Designing a minibinder against a bacterial DUF6817 protein

The target is a bacterial DUF6817 domain-containing protein.

Target sequence: MKTFKELTQFFQDEGADNVDHSTKGYLAHAIGVYNDLKKWGCDEELARVGLFHSIYGTEIFQNFTLDTSRRDDIRELIGDHAEMVCWMNCAIDRRHFDQEIHKESGPYQIRDRFTGNLVDVSDQEFHDLCLIHLCDWLEQVERSRAWDYRRSAYVQLAKRLGGVGAENFNRVFADAPECVSTDEYVWPETALN

Starting binder sequence: MLKREDFEDKQDYLKRAYLRYVDKNGLDVMDLSILRDFAHSYFGDEYSDEEISEVKDELKYFV

Backbone model:
Amino acid sequence: MKTFKELTQFFQDEGADNVDHSTKGYLAHAIGVYNDLKKWGCDEELARVGLFHSIYGTEIFQNFTLDTSRRDDIRELIGDHAEMVCWMNCAIDRRHFDQEIHKESGPYQIRDRFTGNLVDVSDQEFHDLCLIHLCDWLEQVERSRAWDYRRSAYVQLAKRLGGVGAENFNRVFADAPECVSTDEYVWPETALN
Amino acid sequence: MLKREDFEDKQDYLKRAYLRYVDKNGLDVMDLSILRDFAHSYFGDEYSDEEISEVKDELKYFV
């Protein structure tokens, strides 16, 4: 198993230490998710998913990415399961994922945005994805002030996970500002085209 | 519930309103055409193209 210093040196060697993310450096955010997963009681393997959770770029964040041809390099650093969860966090089409989290049981699928294909994932893979996906958002949401970004989905993730996931969601979102009122306005139904 | 008048930063209001709109409607948050059309349809000319672009740039810096 690589040391934590060897892992952070990898990010520095790839140039990640000069990348901004949510008013915090990219690497600082990644380390924050690693630390939060440890505080949540996750083992080292799963915490390392937190460090690498956006290594290939996500649906939203693509300012620093390794090409998916580099997946073997990441498997060498953190192992096959941890890499698979990192890849899933990067690959998911989030609108599809936000529906899938409502299923009470498997089989689970994700939509791979790199290819457009549906991919079957194991129960453990899907569980670990949900956990790190929630942890990632809770680490940054106060700084981004984007409290309403997929808020319905993060509520569902917290409910689904229970335990430490629900506890930390409630802690972070206790200080969330009120939702923006949209009930006073007629939303355009067709104006977006 | 927060209203537009409760915001000192009008672009922060646009960001928050847009995020709630896309959440409620299951839309692609990163589609700039949706953001632009939302801003114009809901607020008319209150937001310039530059102000809308600033909101878009802010969105791509979080996960």

Every structure and binding outcome here is predicted by computation, and none is measured.

Problem: What does R16L + D23N + K60L + V63L do to the starting binder?

Solution: It is predicted to impair binding severely, leaving no reliable pose. Binder Arg16 has a salt bridge to target Asp148 that leucine cannot make, and binder Val63 fits against target His21, Trp137 and Gln140. Binder Asp23 hydrogen-bonds to target Ser152, while Lys60 is peripheral. No single change can be blamed.

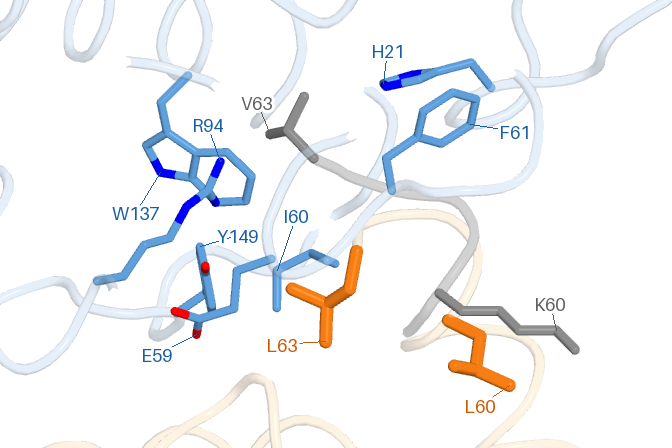
V63L and K60L laid onto the parent's pose near target Ile60, Phe61 and Trp137, with old side chains gray, new ones orange and target residues blue. Throughout, dashed lines are the polar contacts of just the one model drawn; only those that persist from model to model count as bonds in the text.

Problem: How does the starting binder respond to R4K + R16K + R20L + D23E?

Solution: A large impairment of binding is predicted, with no dependable placement on the target. Binder Arg4 has no lasting contact, but Arg20 rests on target Cys179 and Thr182. Positions 16 and 23 keep their charges, so charge there is apparently not enough to hold this combination in place.

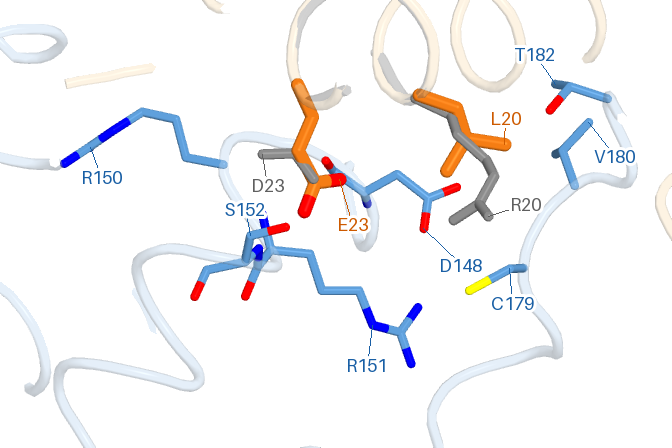
R20L and D23E overlaid on the parent's pose, near target Arg150, Ser152, Cys179 and Thr182.

Problem: What about R16M + R20K + D28A + V63R?

Solution: These changes are predicted to impair binding greatly, and the pose is uncertain. Methionine cannot keep the salt bridge to target Asp148, and a long, charged arginine may fit poorly where valine meets target Trp137. Binder Asp28 only grazes target Arg95. The starting binder remains the parent sequence.

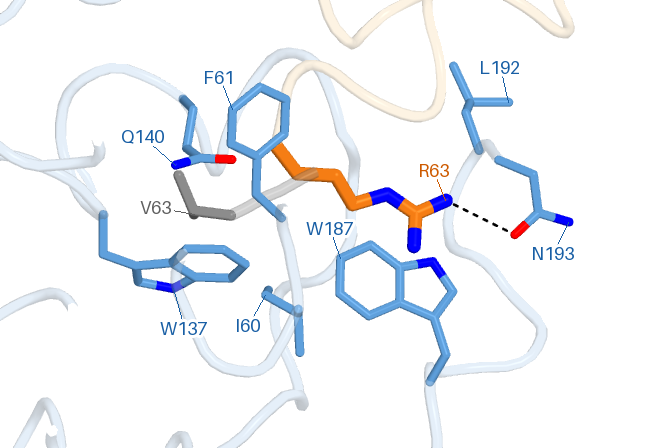
V63R with target Ile60, Phe61, Trp137 and Gln140.

Problem: What follows from R16N + Y61A + F62I?

Solution: This design is predicted to improve binding greatly and becomes the parent sequence. Binder Asn16 gives up the salt bridge but hydrogen-bonds to the backbone of target Arg145, Trp147 and Asp148. A short amide, able to donate and accept hydrogen bonds, plausibly suits this loop.

Binder Ala61 loses the tyrosine's contacts with target Asp20 and Ser22. Binder Ile62 keeps target Trp137 and trades Ser144, Ala146 and Tyr149 for Ile60. The credit belongs to the changes as a group.

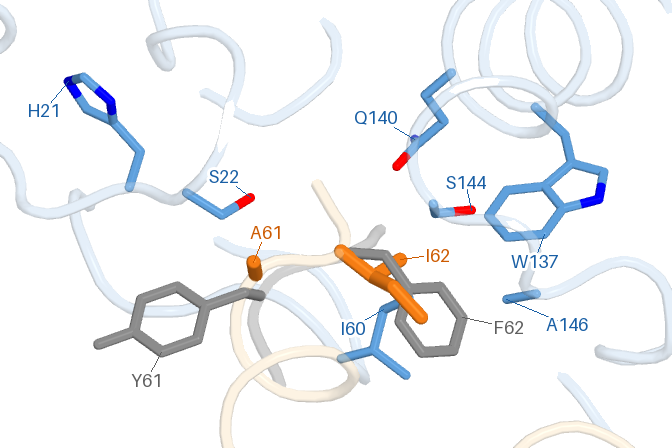
F62I and Y61A near target Ser22, Ile60 and Trp137.

Problem: What does V63Q do on its own?

Solution: Glutamine is predicted to improve binding, and it is carried forward. In the parent sequence, binder Val63 now lies against target Tyr26, His29 and Phe61, with a backbone hydrogen bond to Gln140. Gln63 keeps all of this except Tyr26. A polar tip may suit the site, though the contacts do not explain the gain.

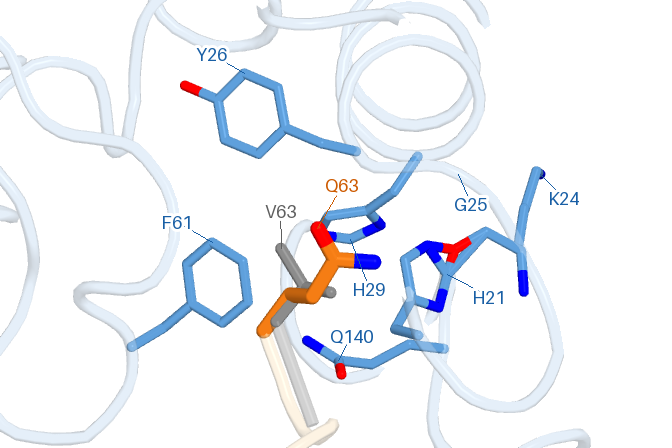
V63Q among target Tyr26, His29, Phe61 and Gln140.

Problem: How does N16D + Y21F + D23G + F38L fare?

Solution: The prediction is sharply impaired binding, without a trustworthy pose. Binder Tyr21, Asp23 and Phe38 have little contact in this parent, so Asn16 is a natural suspect. Aspartate lacks its hydrogen-bond donor and brings negative charge toward target Asp148. Glycine could also loosen the binder's first helix.

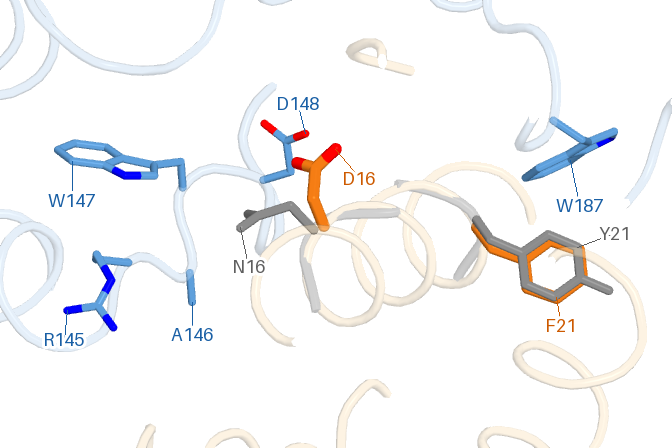
N16D and Y21F placed on the parent's pose, with target Arg145, Trp147, Asp148 and Trp187.

Problem: What is the effect of F7Y + K24Y?

Solution: The pair is predicted to improve binding and joins the parent sequence. Binder Tyr7 keeps the ring's contact with target Pro177 and adds a hydrogen bond to Asp148, presumably through its hydroxyl. Where binder Lys24 hardly reaches target Thr182, Tyr24 lies against Glu184 and Tyr185. Either tyrosine could contribute, despite the loss of a salt bridge between binder Glu8 and target Arg145.

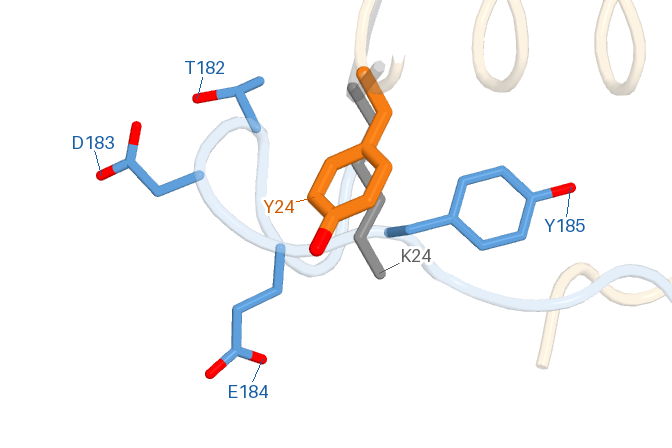
K24Y beside target Thr182, Glu184 and Tyr185.

Problem: Where does L2I + E8K + Y13W + S41A lead?

Solution: Improved binding is predicted, making this the new parent sequence. Binder residue 2 moves from target Val186, Trp187 and Pro188 to Val180 and Tyr185, a reasonable home for isoleucine. Yet binder Lys8 puts positive charge beside target Arg145, Trp13 loses the tyrosine's contacts with target Pro188 and Glu189, and position 41 stays out of contact. These contacts offer no clear reason for the gain.

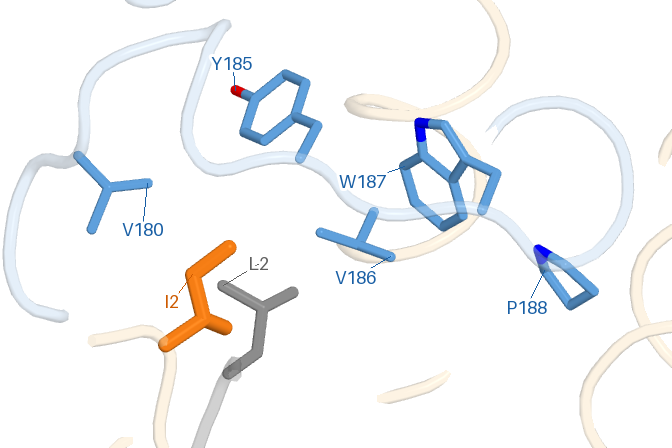
L2I with target Val180, Tyr185, Val186 and Pro188.

Problem: What happens with Y21K + D23S?

Solution: The design is predicted to impair binding heavily, and no convincing pose emerges. Binder Tyr21 now rests on target Trp187, and lysine is probably a poor substitute for that ring. Serine removes a negative charge near target Asp98, but any relief fails to rescue the pair.

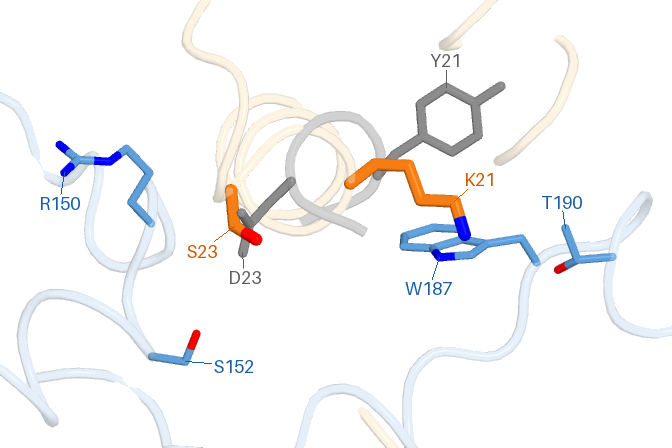
Y21K and D23S set on the parent's pose, near target Arg150, Ser152 and Trp187.

Problem: How does I2L + Y7F + Q63I compare with the parent sequence?

Solution: It is predicted to impair binding substantially. Binder Leu2 keeps target Val180 but loses Tyr185, and Phe7 loses the hydrogen bond to target Asp148. Binder Ile63 retains the glutamine's contacts and adds target Tyr26, as valine does. Extra hydrophobic contact is thus no guarantee of a better design.

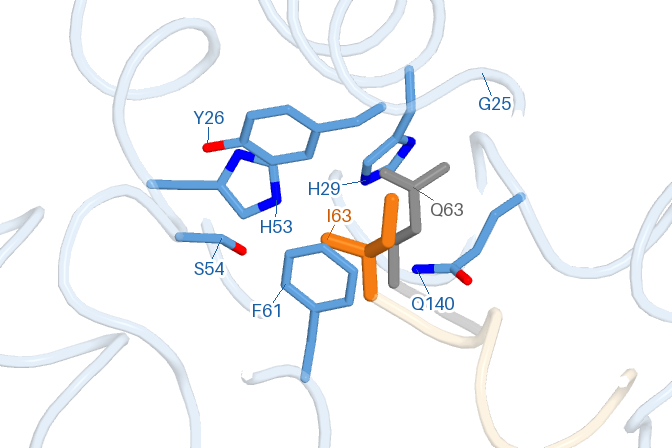
Q63I among target Tyr26, His29, Phe61 and Gln140.

Problem: What comes of Y42M + D57H?

Solution: Predicted binding is essentially unchanged, and the parent sequence stays. Binder Met42 covers target Trp187 and Pro188 as the tyrosine does, suggesting that a sizeable hydrophobic side chain suffices. Binder position 57 has no stable contact with either residue in place.

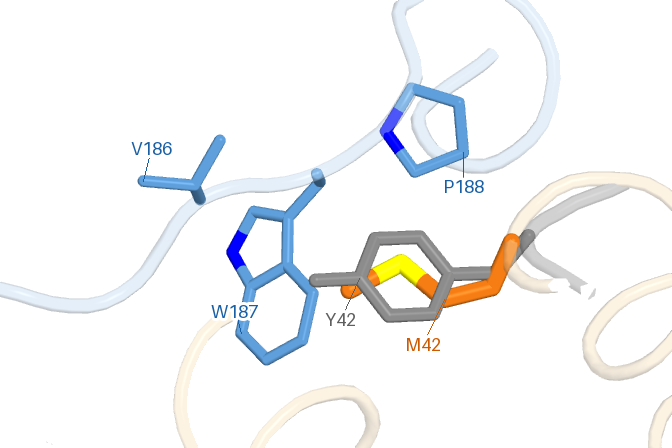
Y42M against target Trp187 and Pro188.

Problem: What does R20V + M30K bring?

Solution: The pair is predicted to impair binding markedly. Binder Arg20 now has a salt bridge to target Asp148 and leans on Tyr185. Valine touches Asp148 and Trp187 but cannot pair charges, a likely cost. Binder Lys30 keeps the methionine's contact with target Ile60 and adds a hydrogen bond to its backbone, which does not save the design.

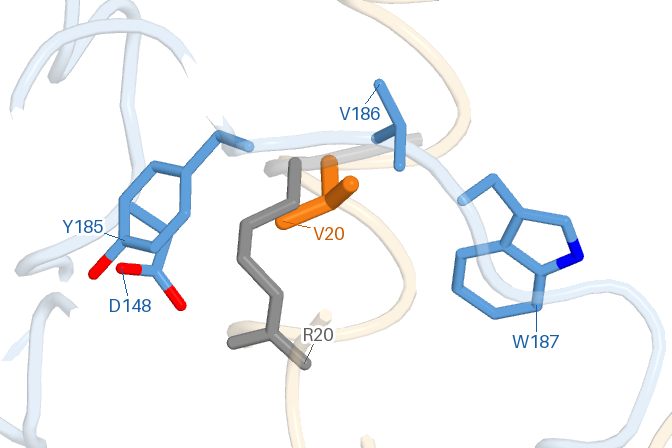
R20V near target Asp148, Tyr185 and Trp187.

Problem: And what of Y7F + M30R + Q63F?

Solution: Here binding is predicted to be impaired, though less drastically. Binder Phe7 again lacks the hydrogen bond to target Asp148. Binder Phe63 leaves target His29, Phe61 and Gln140 for Ile60, perhaps because the ring fits the glutamine's site poorly. Binder Arg30 stays on target Ile60 and adds a hydrogen bond to the backbone of Glu59, seemingly too little to compensate.

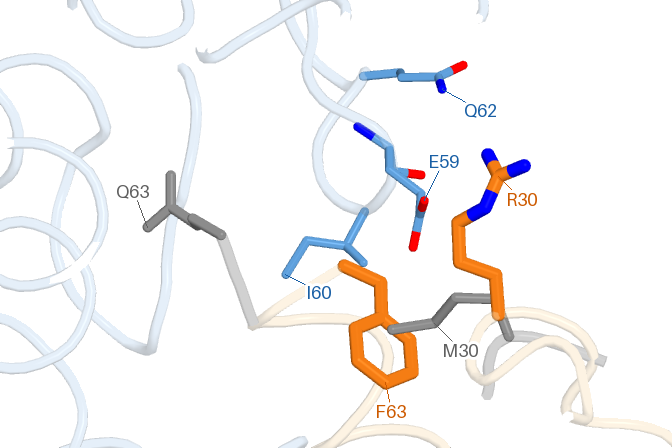
Q63F and M30R near target Glu59, Ile60 and Gln62, with the old binder laid onto the new pose.

Problem: What results from M1N + N16S + Q63H?

Solution: These changes are predicted to impair binding strongly. The binder shifts, and none of the new residues holds a lasting contact. Binder Met1 is marginal, so losing the hydrogen bonds of Asn16 to the target loop and of Gln63 to target Gln140 probably matters more. Binder Tyr7 also lets go of target Asp148.

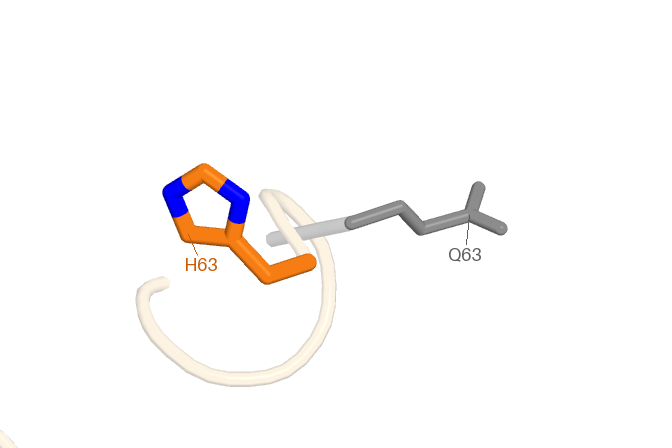
Q63H with the old binder laid onto the new pose, where no target residue is close enough to be drawn.

Problem: What does G26P do by itself?

Solution: Proline is predicted to impair binding severely, leaving the pose unresolved. Binder Gly26 sits in a loop and hydrogen-bonds through its backbone to target Arg95. Proline has no backbone NH and cannot take many of glycine's conformations, so it probably distorts this loop.

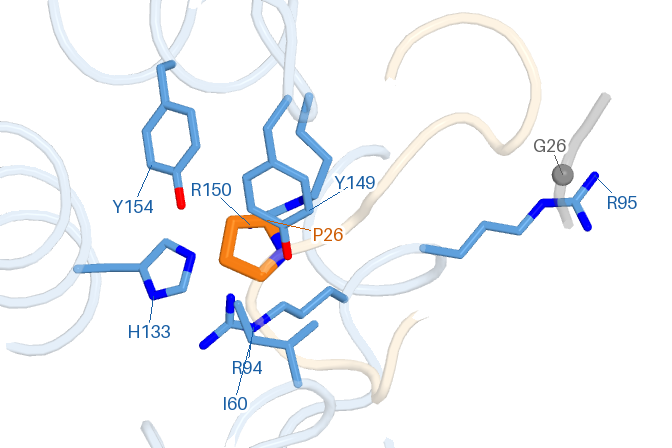
G26P superimposed on the parent's pose, near target Arg94, Arg95 and Tyr149.

The best design overall is the one produced by L2I + E8K + Y13W + S41A, which also carries R16N + Y61A + F62I, V63Q and F7Y + K24Y. It is predicted to improve binding greatly over the start, with a confidently modelled interface.

Final binder sequence: MIKREDYKDKQDWLKNAYLRYVDYNGLDVMDLSILRDFAHAYFGDEYSDEEISEVKDELKAIQ

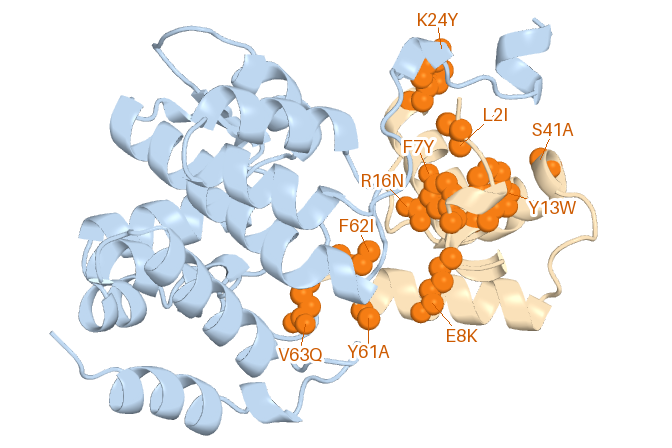
The final complex, with the target pale blue, the binder pale orange and side chains that differ from the start as orange spheres.

What does this target want? The predictions favor a binder that engages its loop from Arg145 to Tyr149, with a short amide at binder position 16 for the backbone and hydrophobic Leu19 alongside. They favor Tyr7 and Arg20 as hydrogen-bond and salt-bridge partners for target Asp148. Around target Val180, Tyr185, Trp187 and Pro188, they favor hydrophobic and aromatic cover from binder Ile2, Tyr21, Tyr24, Phe38 and Tyr42, where methionine also appears to serve. At the binder's tail, they favor Ile62 against target Trp137 and glutamine at position 63, beside target His29, Phe61 and Gln140.

The clearest thing to avoid is proline in place of binder Gly26. The predictions also disfavor designs that replace Asn16, Arg20, Tyr21, Asp23 or Gln63, or remove the hydroxyl of Tyr7. Those warnings come from combined changes, so they are less certain than the evidence for glycine over proline at 26 and glutamine over valine at 63.